Student: What surface does this nanobody cover on its target, an N-acetyltransferase domain-containing protein from Streptomyces?

The target sequence is MCAAPLLHLPNYAVTAFGERLDRHGTEPGFTAVLAYADGHPVGYAYGNTIGHGGRYRQRTSPRPAEKYTERPAVALKEIGVRPTWRKTGTARRIHGALLATRNEPFVTLMVNPAAGDGKVHALYKSWDYEDSGQSQPSPASPVLTVMIRANS

The starting binder is QVQLQESGGGLVQAGGSLRLSCAASGRIFSTYDMGWFRQAPGKEREFVATISRSGGSTYYTDSVKGRFTISRDNAKNTVYLQMNSLKPDDTAVYYCAAARAIFTGGIVIYNVAYWGQGTQVTVSS

This is the structural model for those sequences.
Amino acid sequence: MCAAPLLHLPNYAVTAFGERLDRHGTEPGFTAVLAYADGHPVGYAYGNTIGHGGRYRQRTSPRPAEKYTERPAVALKEIGVRPTWRKTGTARRIHGALLATRNEPFVTLMVNPAAGDGKVHALYKSWDYEDSGQSQPSPASPVLTVMIRANS
Amino acid sequence: QVQLQESGGGLVQAGGSLRLSCAASGRIFSTYDMGWFRQAPGKEREFVATISRSGGSTYYTDSVKGRFTISRDNAKNTVYLQMNSLKPDDTAVYYCAAARAIFTGGIVIYNVAYWGQGTQVTVSS
């Protein structure tokens, strides 16, 4: 799971999104949204279900509170908007569309707190996410902030 | 387990025609809007056409308007893309999709539940 701005490279995002469909499209509860203006891609998001005791939650420190792990949650894996469509409300609309058909009580994500000089973390705060811990997906990865919100 | 199956791709000369088909389960047809997307090598997957589950509304990207027609046959649970006046720029893998379309803020957002495997269309000059 990565912060949105780190994955917003236009040409790379398209090619990488195809690979992500191939890798993630069979995961439990996988959901993808694609946004277009005049037939041209302007943004996307995807996520999946993480269950009670899933690997995602096992790698979070401190361990999430029991109320966040008793039920499945939606992991927002990626969200991206082309640069010319940023600050137009498009990312918020894509985020809302991804969650609109989900029934899980919580949504979680990981963000590099340095991304966009802290602006990416602040964006998720403005969408009612709160810090809930840290995760380092691999030894070569930066330490990511885990954030969570209610899905309602 | 194939939920959507495309067919009808191939090699065609510029100016020619092809008809793509996508077979789906009746549950998919009753639940989702259907659409076609395409992806050329090294390019982004782009929207081509969508048809509402009732069949009453269609929407096309500008580059194909007047040349492509999307239709559905609910008795056969099949959606079609009739492609006329084909150009080399139409060369791509074409994907059938089952999705819900949301029109908002000057954009269309597709919540895609199922993708097909893709069928290659090659238009030679």

Tutor: With each chain numbered sequentially, without antibody numbering, it covers the target's strand around Ala32 to Tyr36 and neighbouring helical residues, including Trp85, Arg93 and Ala97. The binder's CDR3 loop pairs with that strand through backbone hydrogen bonds, while its framework adds packing and a salt bridge. All structures and outcomes here are computational estimates, and none has been measured.

Student: How is binding affected by tryptophan in place of the binder's Tyr59, alanine in place of Thr104, arginine in place of Ile107 and aspartate in place of Tyr110?

Tutor: Very negatively, by prediction, and no reliable binding position emerges. In the starting design, Tyr59 has no lasting contact, Thr104 hydrogen-bonds to the target's Arg93, Ile107 rests against its Tyr36, Ala37 and Trp85, and Tyr110 also lies on Tyr36. Putting charges at two packing positions is plausibly costly. The starting design remains the parent, the best so far, on which each mutant is built.

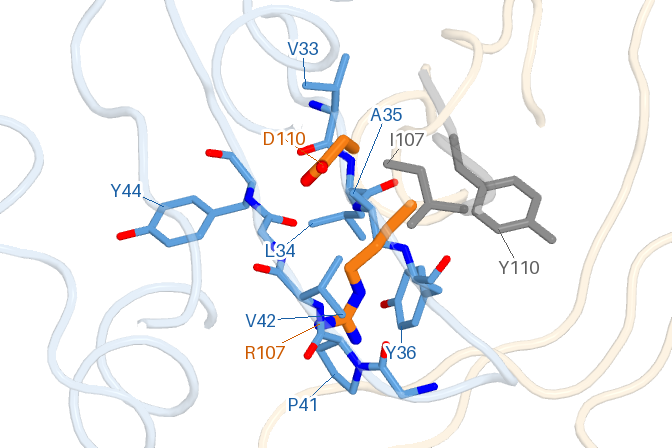
Aspartate in place of Tyr110 and arginine in place of Ile107, overlaid on the parent's pose near target Leu34 and Tyr36, with old side chains gray, new ones orange and target residues blue. Throughout, dashed lines are the polar contacts of just the one model drawn; the discussion ignores those that don't recur across predictions.

Student: Is the mutant with phenylalanine in place of Tyr110 worth pursuing?

Tutor: Yes, it is predicted to bind better and becomes the parent. The ring still sits against the target's Tyr36, the backbone still bonds to Leu34, and binder Asn111 gains a hydrogen bond to target Thr101. Only a hydroxyl is removed, so this site seems to prefer a nonpolar ring.

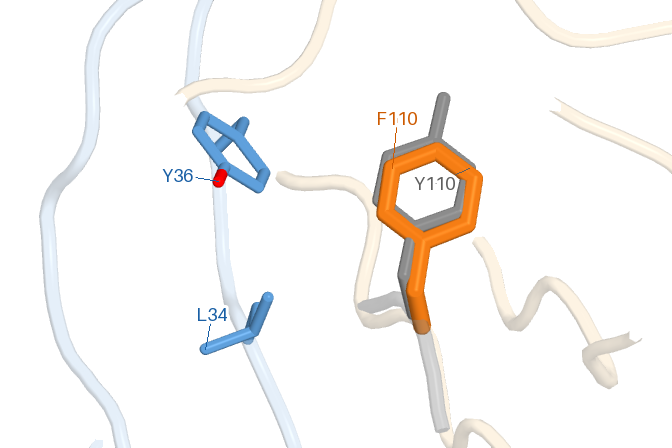
Phenylalanine in place of Tyr110, beside target Leu34 and Tyr36.

Student: Is it predicted to bind more tightly with leucine in place of Ile102, glutamate in place of Gly105, asparagine in place of Ile109 and leucine in place of Val112?

Tutor: No, the prediction is much weaker binding. Leu102 gains packing on the target's Ala97, Glu105 a salt bridge to Arg93, and Leu112 packing on Leu34. But Ile109 touches the target's Val33, Arg93, Ile94 and Ala97, whereas polar Asn109 keeps only Val33. The binder shifts, its Arg45 loses a hydrogen bond to target Tyr36, its Ile107 leaves Tyr36 and Ala37, and its Asp62 nears the like-charged target Asp38. These losses apparently outweigh the gains.

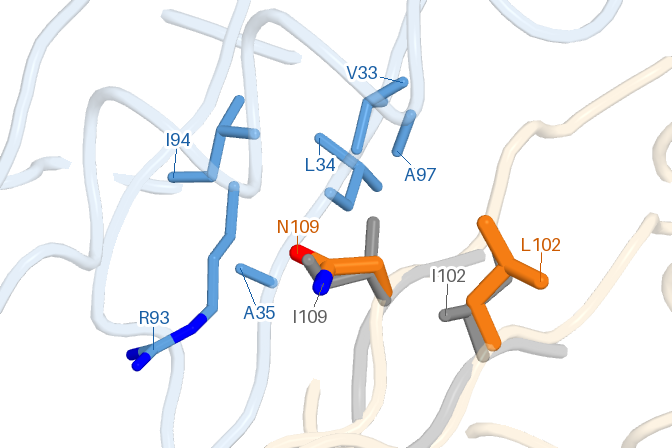
Asparagine in place of Ile109 and leucine in place of Ile102, near target Val33, Arg93, Ile94 and Ala97.

Student: Rate alanine in place of Val108, asparagine in place of Phe110 and phenylalanine in place of Asn111 for predicted affinity.

Tutor: Strongly negative, most likely, with no dependable modelled complex. The parent's Val108 and Phe110 both lean on the target's Tyr36, and smaller side chains would cover less of it. A ring at 111 may also crowd the target's Val33 and Ala97.

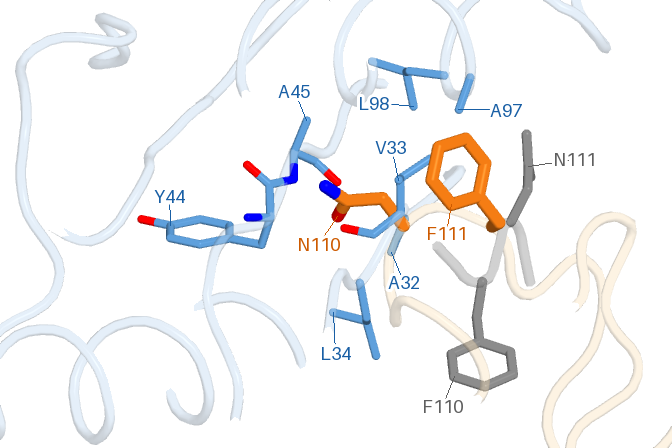
Phenylalanine in place of Asn111 and asparagine in place of Phe110, overlaid on the parent's pose near target Val33, Leu34 and Ala97.

Student: What happens to binding with proline in place of Gly105, leucine in place of Ile107 and threonine in place of Val108?

Tutor: Little change is predicted, so the parent stays. Pro105 loses glycine's faint contacts. Leu107 keeps the target's Trp85 but leaves Tyr36 and Ala37, while Thr108 keeps the backbone bond to Tyr36 without packing on it. Binder Thr104 also comes off target Arg93. Those particular packing contacts seem dispensable.

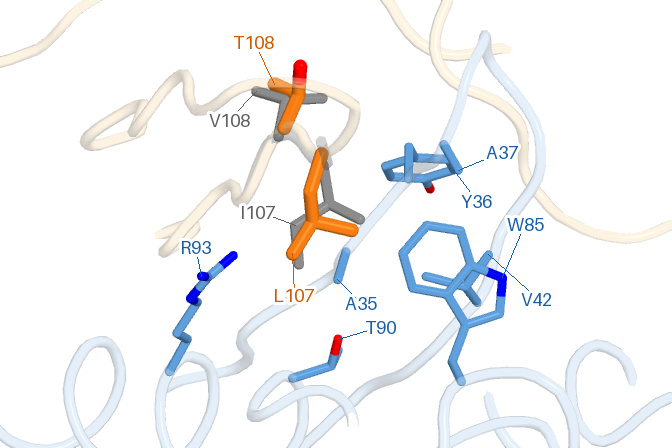
Leucine in place of Ile107 and threonine in place of Val108, near target Tyr36, Ala37 and Trp85.

Student: Is glutamate in place of Thr104, with tyrosine in place of Gly105 and glycine in place of Ile109, worth pursuing?

Tutor: No, it is expected to bind far worse, and its placement is uncertain. Glutamate might seem to suit the target's Arg93, which Thr104 touches and Gly105 grazes. However, glycine at 109 removes a side chain bridging the target's strand and helix, and loosens the backbone. That is a plausible cause, though not an isolated one.

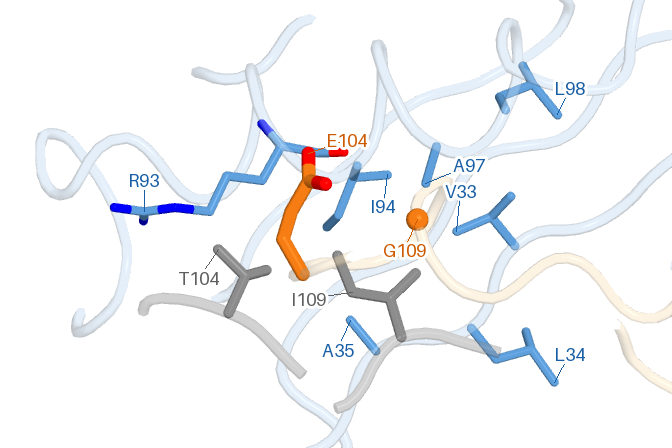
Glutamate in place of Thr104 and glycine in place of Ile109, overlaid on the parent's pose near target Val33, Arg93 and Ile94.

Student: Is computed binding tighter with aspartate in place of Arg100, valine in place of Ile109, glycine in place of Asn111 and aspartate in place of Val112?

Tutor: No, it is predicted to be far weaker, with no credible pose. Arg100 only brushes the target, but the other three line its strand. Valine shortens the side chain at 109, glycine gives up Asn111's side-chain contacts, and aspartate puts a charge where the backbone pairs with target Ala32. Together they may unsettle the pairing.

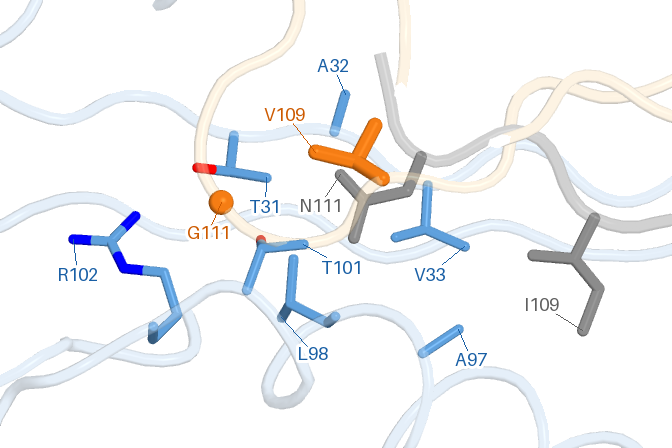
Valine in place of Ile109 and glycine in place of Asn111, overlaid on the parent's pose near target Val33, Ala97 and Thr101.

Student: How would you rate threonine in place of Ile102?

Tutor: Null for predicted affinity, so it is not kept. Isoleucine only skims the target's Ala97, and threonine makes no lasting contact, so there seems little to lose.

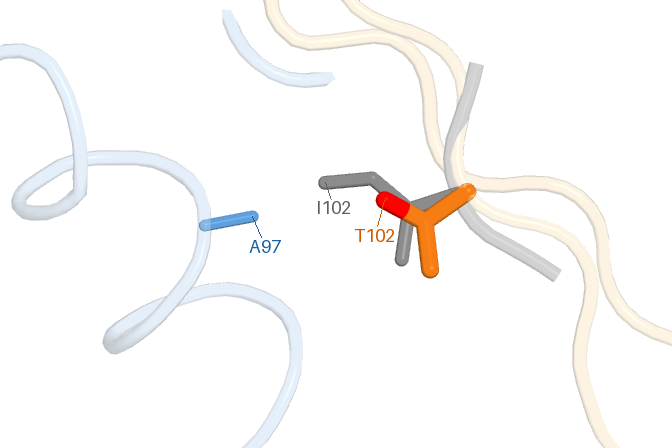
Threonine in place of Ile102, near target Ala97.

Student: How is binding affected by isoleucine in place of Thr104, leucine in place of Gly105, threonine in place of Ile109 and glycine in place of Phe110?

Tutor: Very negatively in the prediction, which finds no trustworthy arrangement. Position 109 becomes smaller and more polar, and 110 loses the ring lying on the target's Tyr36. Extra hydrophobic bulk near the target's Arg93 apparently cannot compensate.

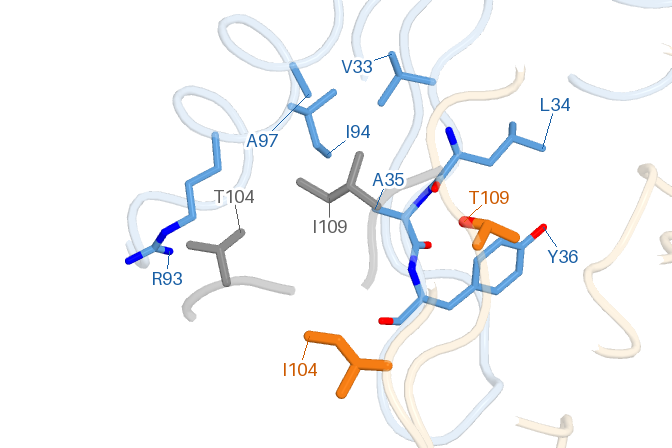
Threonine in place of Ile109 and isoleucine in place of Thr104, overlaid on the parent's pose near target Val33, Arg93 and Ile94.

Student: Is a mutant with tyrosine in place of Arg100, threonine in place of Ile107 and serine in place of Phe110 worth pursuing?

Tutor: No, its computed binding is far worse, without a convincing pose. Arg100 is peripheral, but Ile107 and Phe110 cover the target's Trp85 and Tyr36. Small hydroxyl-bearing side chains probably shield those rings poorly.

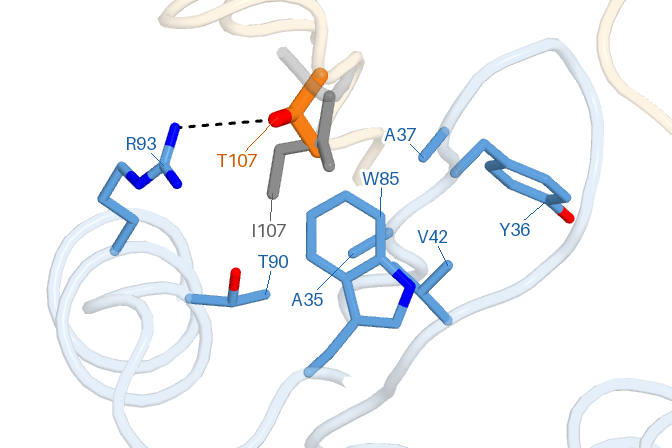
Threonine in place of Ile107, near target Tyr36, Ala37 and Trp85.

Student: Is it expected to bind more tightly with lysine in place of Gly105, arginine in place of Gly106, phenylalanine in place of Ile107 and glutamine in place of Phe110?

Tutor: No, much less tightly by prediction, and no clear complex emerges. The parent's glycines lie lightly against the target's Trp85, Arg93 and Ala37. Long positive side chains could crowd that area or repel Arg93, while Phe107 adds bulk and Gln110 removes the ring facing target Tyr36.

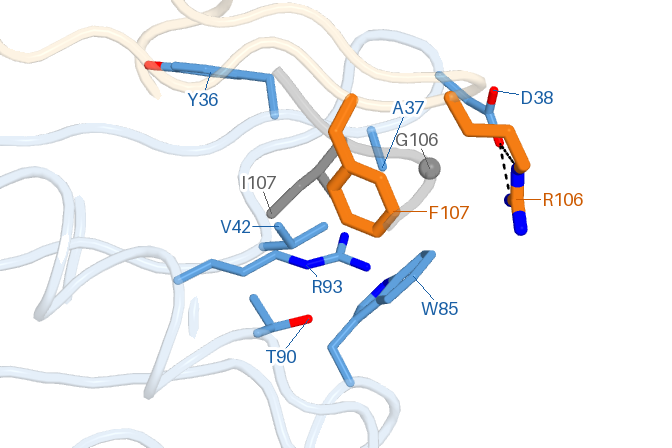
Phenylalanine in place of Ile107 and arginine in place of Gly106, near target Ala37, Trp85 and Arg93.

Student: Rate leucine in place of Arg100, arginine in place of Gly105, tyrosine in place of Ile107 and tryptophan in place of Phe110.

Tutor: Strongly negative for predicted affinity, again without a reliable pose. Position 110 stays aromatic, so that alone is not enough. Larger rings may fit poorly around the target's Tyr36 and Trp85, and Arg105 brings positive charge near its Arg93.

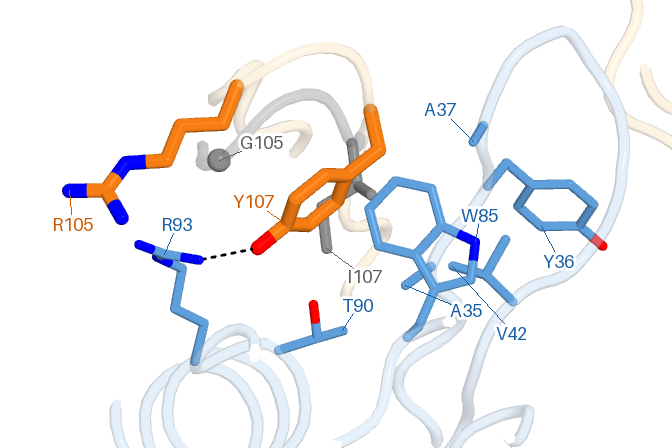
Tyrosine in place of Ile107 and arginine in place of Gly105, near target Tyr36, Trp85 and Arg93.

Student: What is the effect of tyrosine in place of Ile109, glutamine in place of Phe110 and glutamate in place of Asn111?

Tutor: A large predicted loss, with the binder's position unresolved. Tyrosine may be too big for isoleucine's place between the target's Val33 and Ile94, glutamine gives up the ring contact with its Tyr36, and glutamate brings charge beside its nonpolar Val33 and Ala97. Any could contribute.

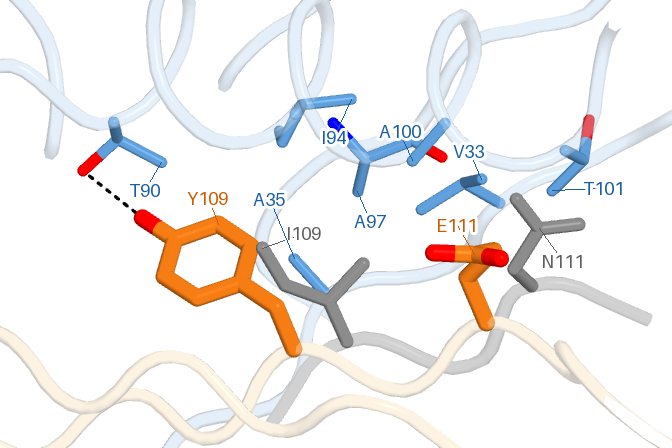
Tyrosine in place of Ile109 and glutamate in place of Asn111, near target Val33, Ile94 and Ala97.

Student: Is asparagine in place of Arg100 worth pursuing?

Tutor: Not for binding, which is predicted to be about the same, so the parent stays. Both residues just graze the target's Thr101, suggesting that this positive charge contributes little.

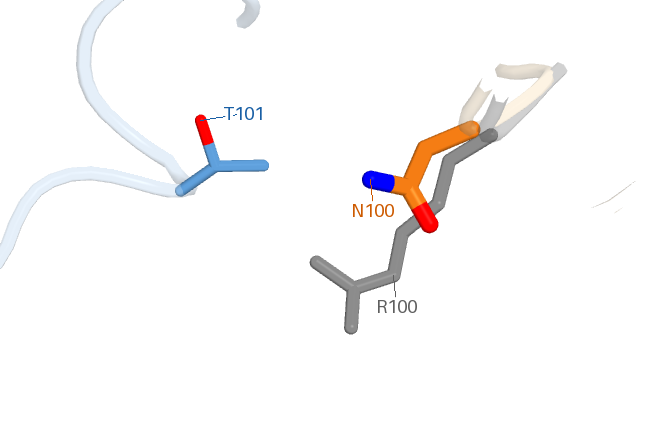
Asparagine in place of Arg100, near target Thr101.

Student: Is modelled binding tighter with threonine in place of Ile28, asparagine in place of Arg100 and alanine in place of Asn111?

Tutor: Yes, it is predicted to be tighter, and this mutant becomes the parent. Neither Thr28, in CDR1, nor Asn100 holds a contact. Ala111 trades asparagine's packing and hydrogen bonds for light touches on the target's Ala32, Val33, Ala97 and Thr101. Since Asn100 alone is neutral, a better fit of the small methyl group is a reasonable guess, but the mutations share the credit.

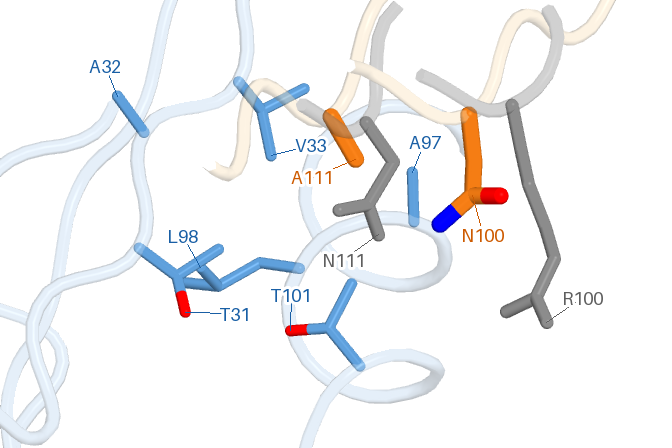
Alanine in place of Asn111 and asparagine in place of Arg100, near target Val33, Ala97 and Thr101.

Student: Rate aspartate in place of Tyr59, threonine in place of Ile102, histidine in place of Phe103 and isoleucine in place of Val108.

Tutor: Positive for predicted affinity, and all four are carried forward. Asp59, Thr102 and His103 make no stable contact with the target. Ile108 keeps the backbone bond to its Tyr36 but loses valine's packing there. The contacts do not explain this gain.

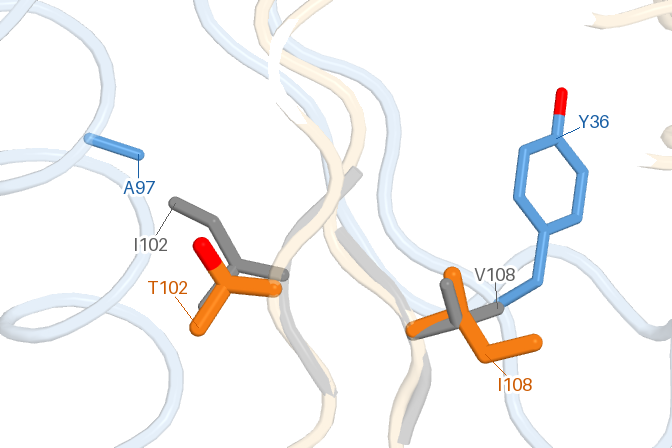
Isoleucine in place of Val108 and threonine in place of Ile102, near target Tyr36 and Ala97.

Student: Which design comes out best overall?

Tutor: That last mutant, which has a confidently modelled interface and is predicted to bind far better than the start.

Its sequence is QVQLQESGGGLVQAGGSLRLSCAASGRTFSTYDMGWFRQAPGKEREFVATISRSGGSTDYTDSVKGRFTISRDNAKNTVYLQMNSLKPDDTAVYYCAAANATHTGGIIIFAVAYWGQGTQVTVSS

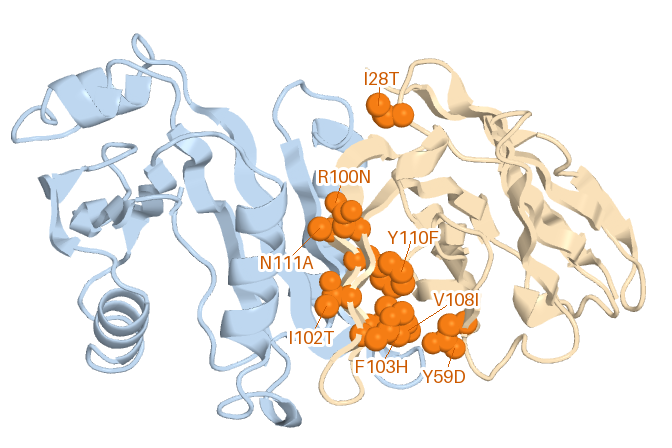
The final complex, with the target pale blue, the binder pale orange and side chains that differ from the start as orange spheres.

Student: So what does this target want from a binder?

Tutor: The predictions favor an intact strand pairing, with the backbones of binder residues 108, 110 and 112 bonded to the target's Tyr36, Leu34 and Ala32. They favor phenylalanine at 110 against target Tyr36, isoleucine at 109 beside its Arg93 helix, and isoleucine or leucine at 107 against its Trp85. The best design also has small alanine at 111 and keeps Thr104 against target Arg93. Binder positions 100 and 102 accept small polar residues.

The framework supports this loop. The binder's Phe37, Phe47 and Trp115 cover the target's Leu34 and Tyr36 between them, while its Glu44 and Arg45 form salt bridges with target Arg82 and Asp22.

The predictions disfavor charges along 107 to 112, small or polar replacements for Ile109 and Phe110, and bulky residues at 105, 107 or 111. Those warnings all come from combined mutations, so they are firmer as a pattern than for any single residue.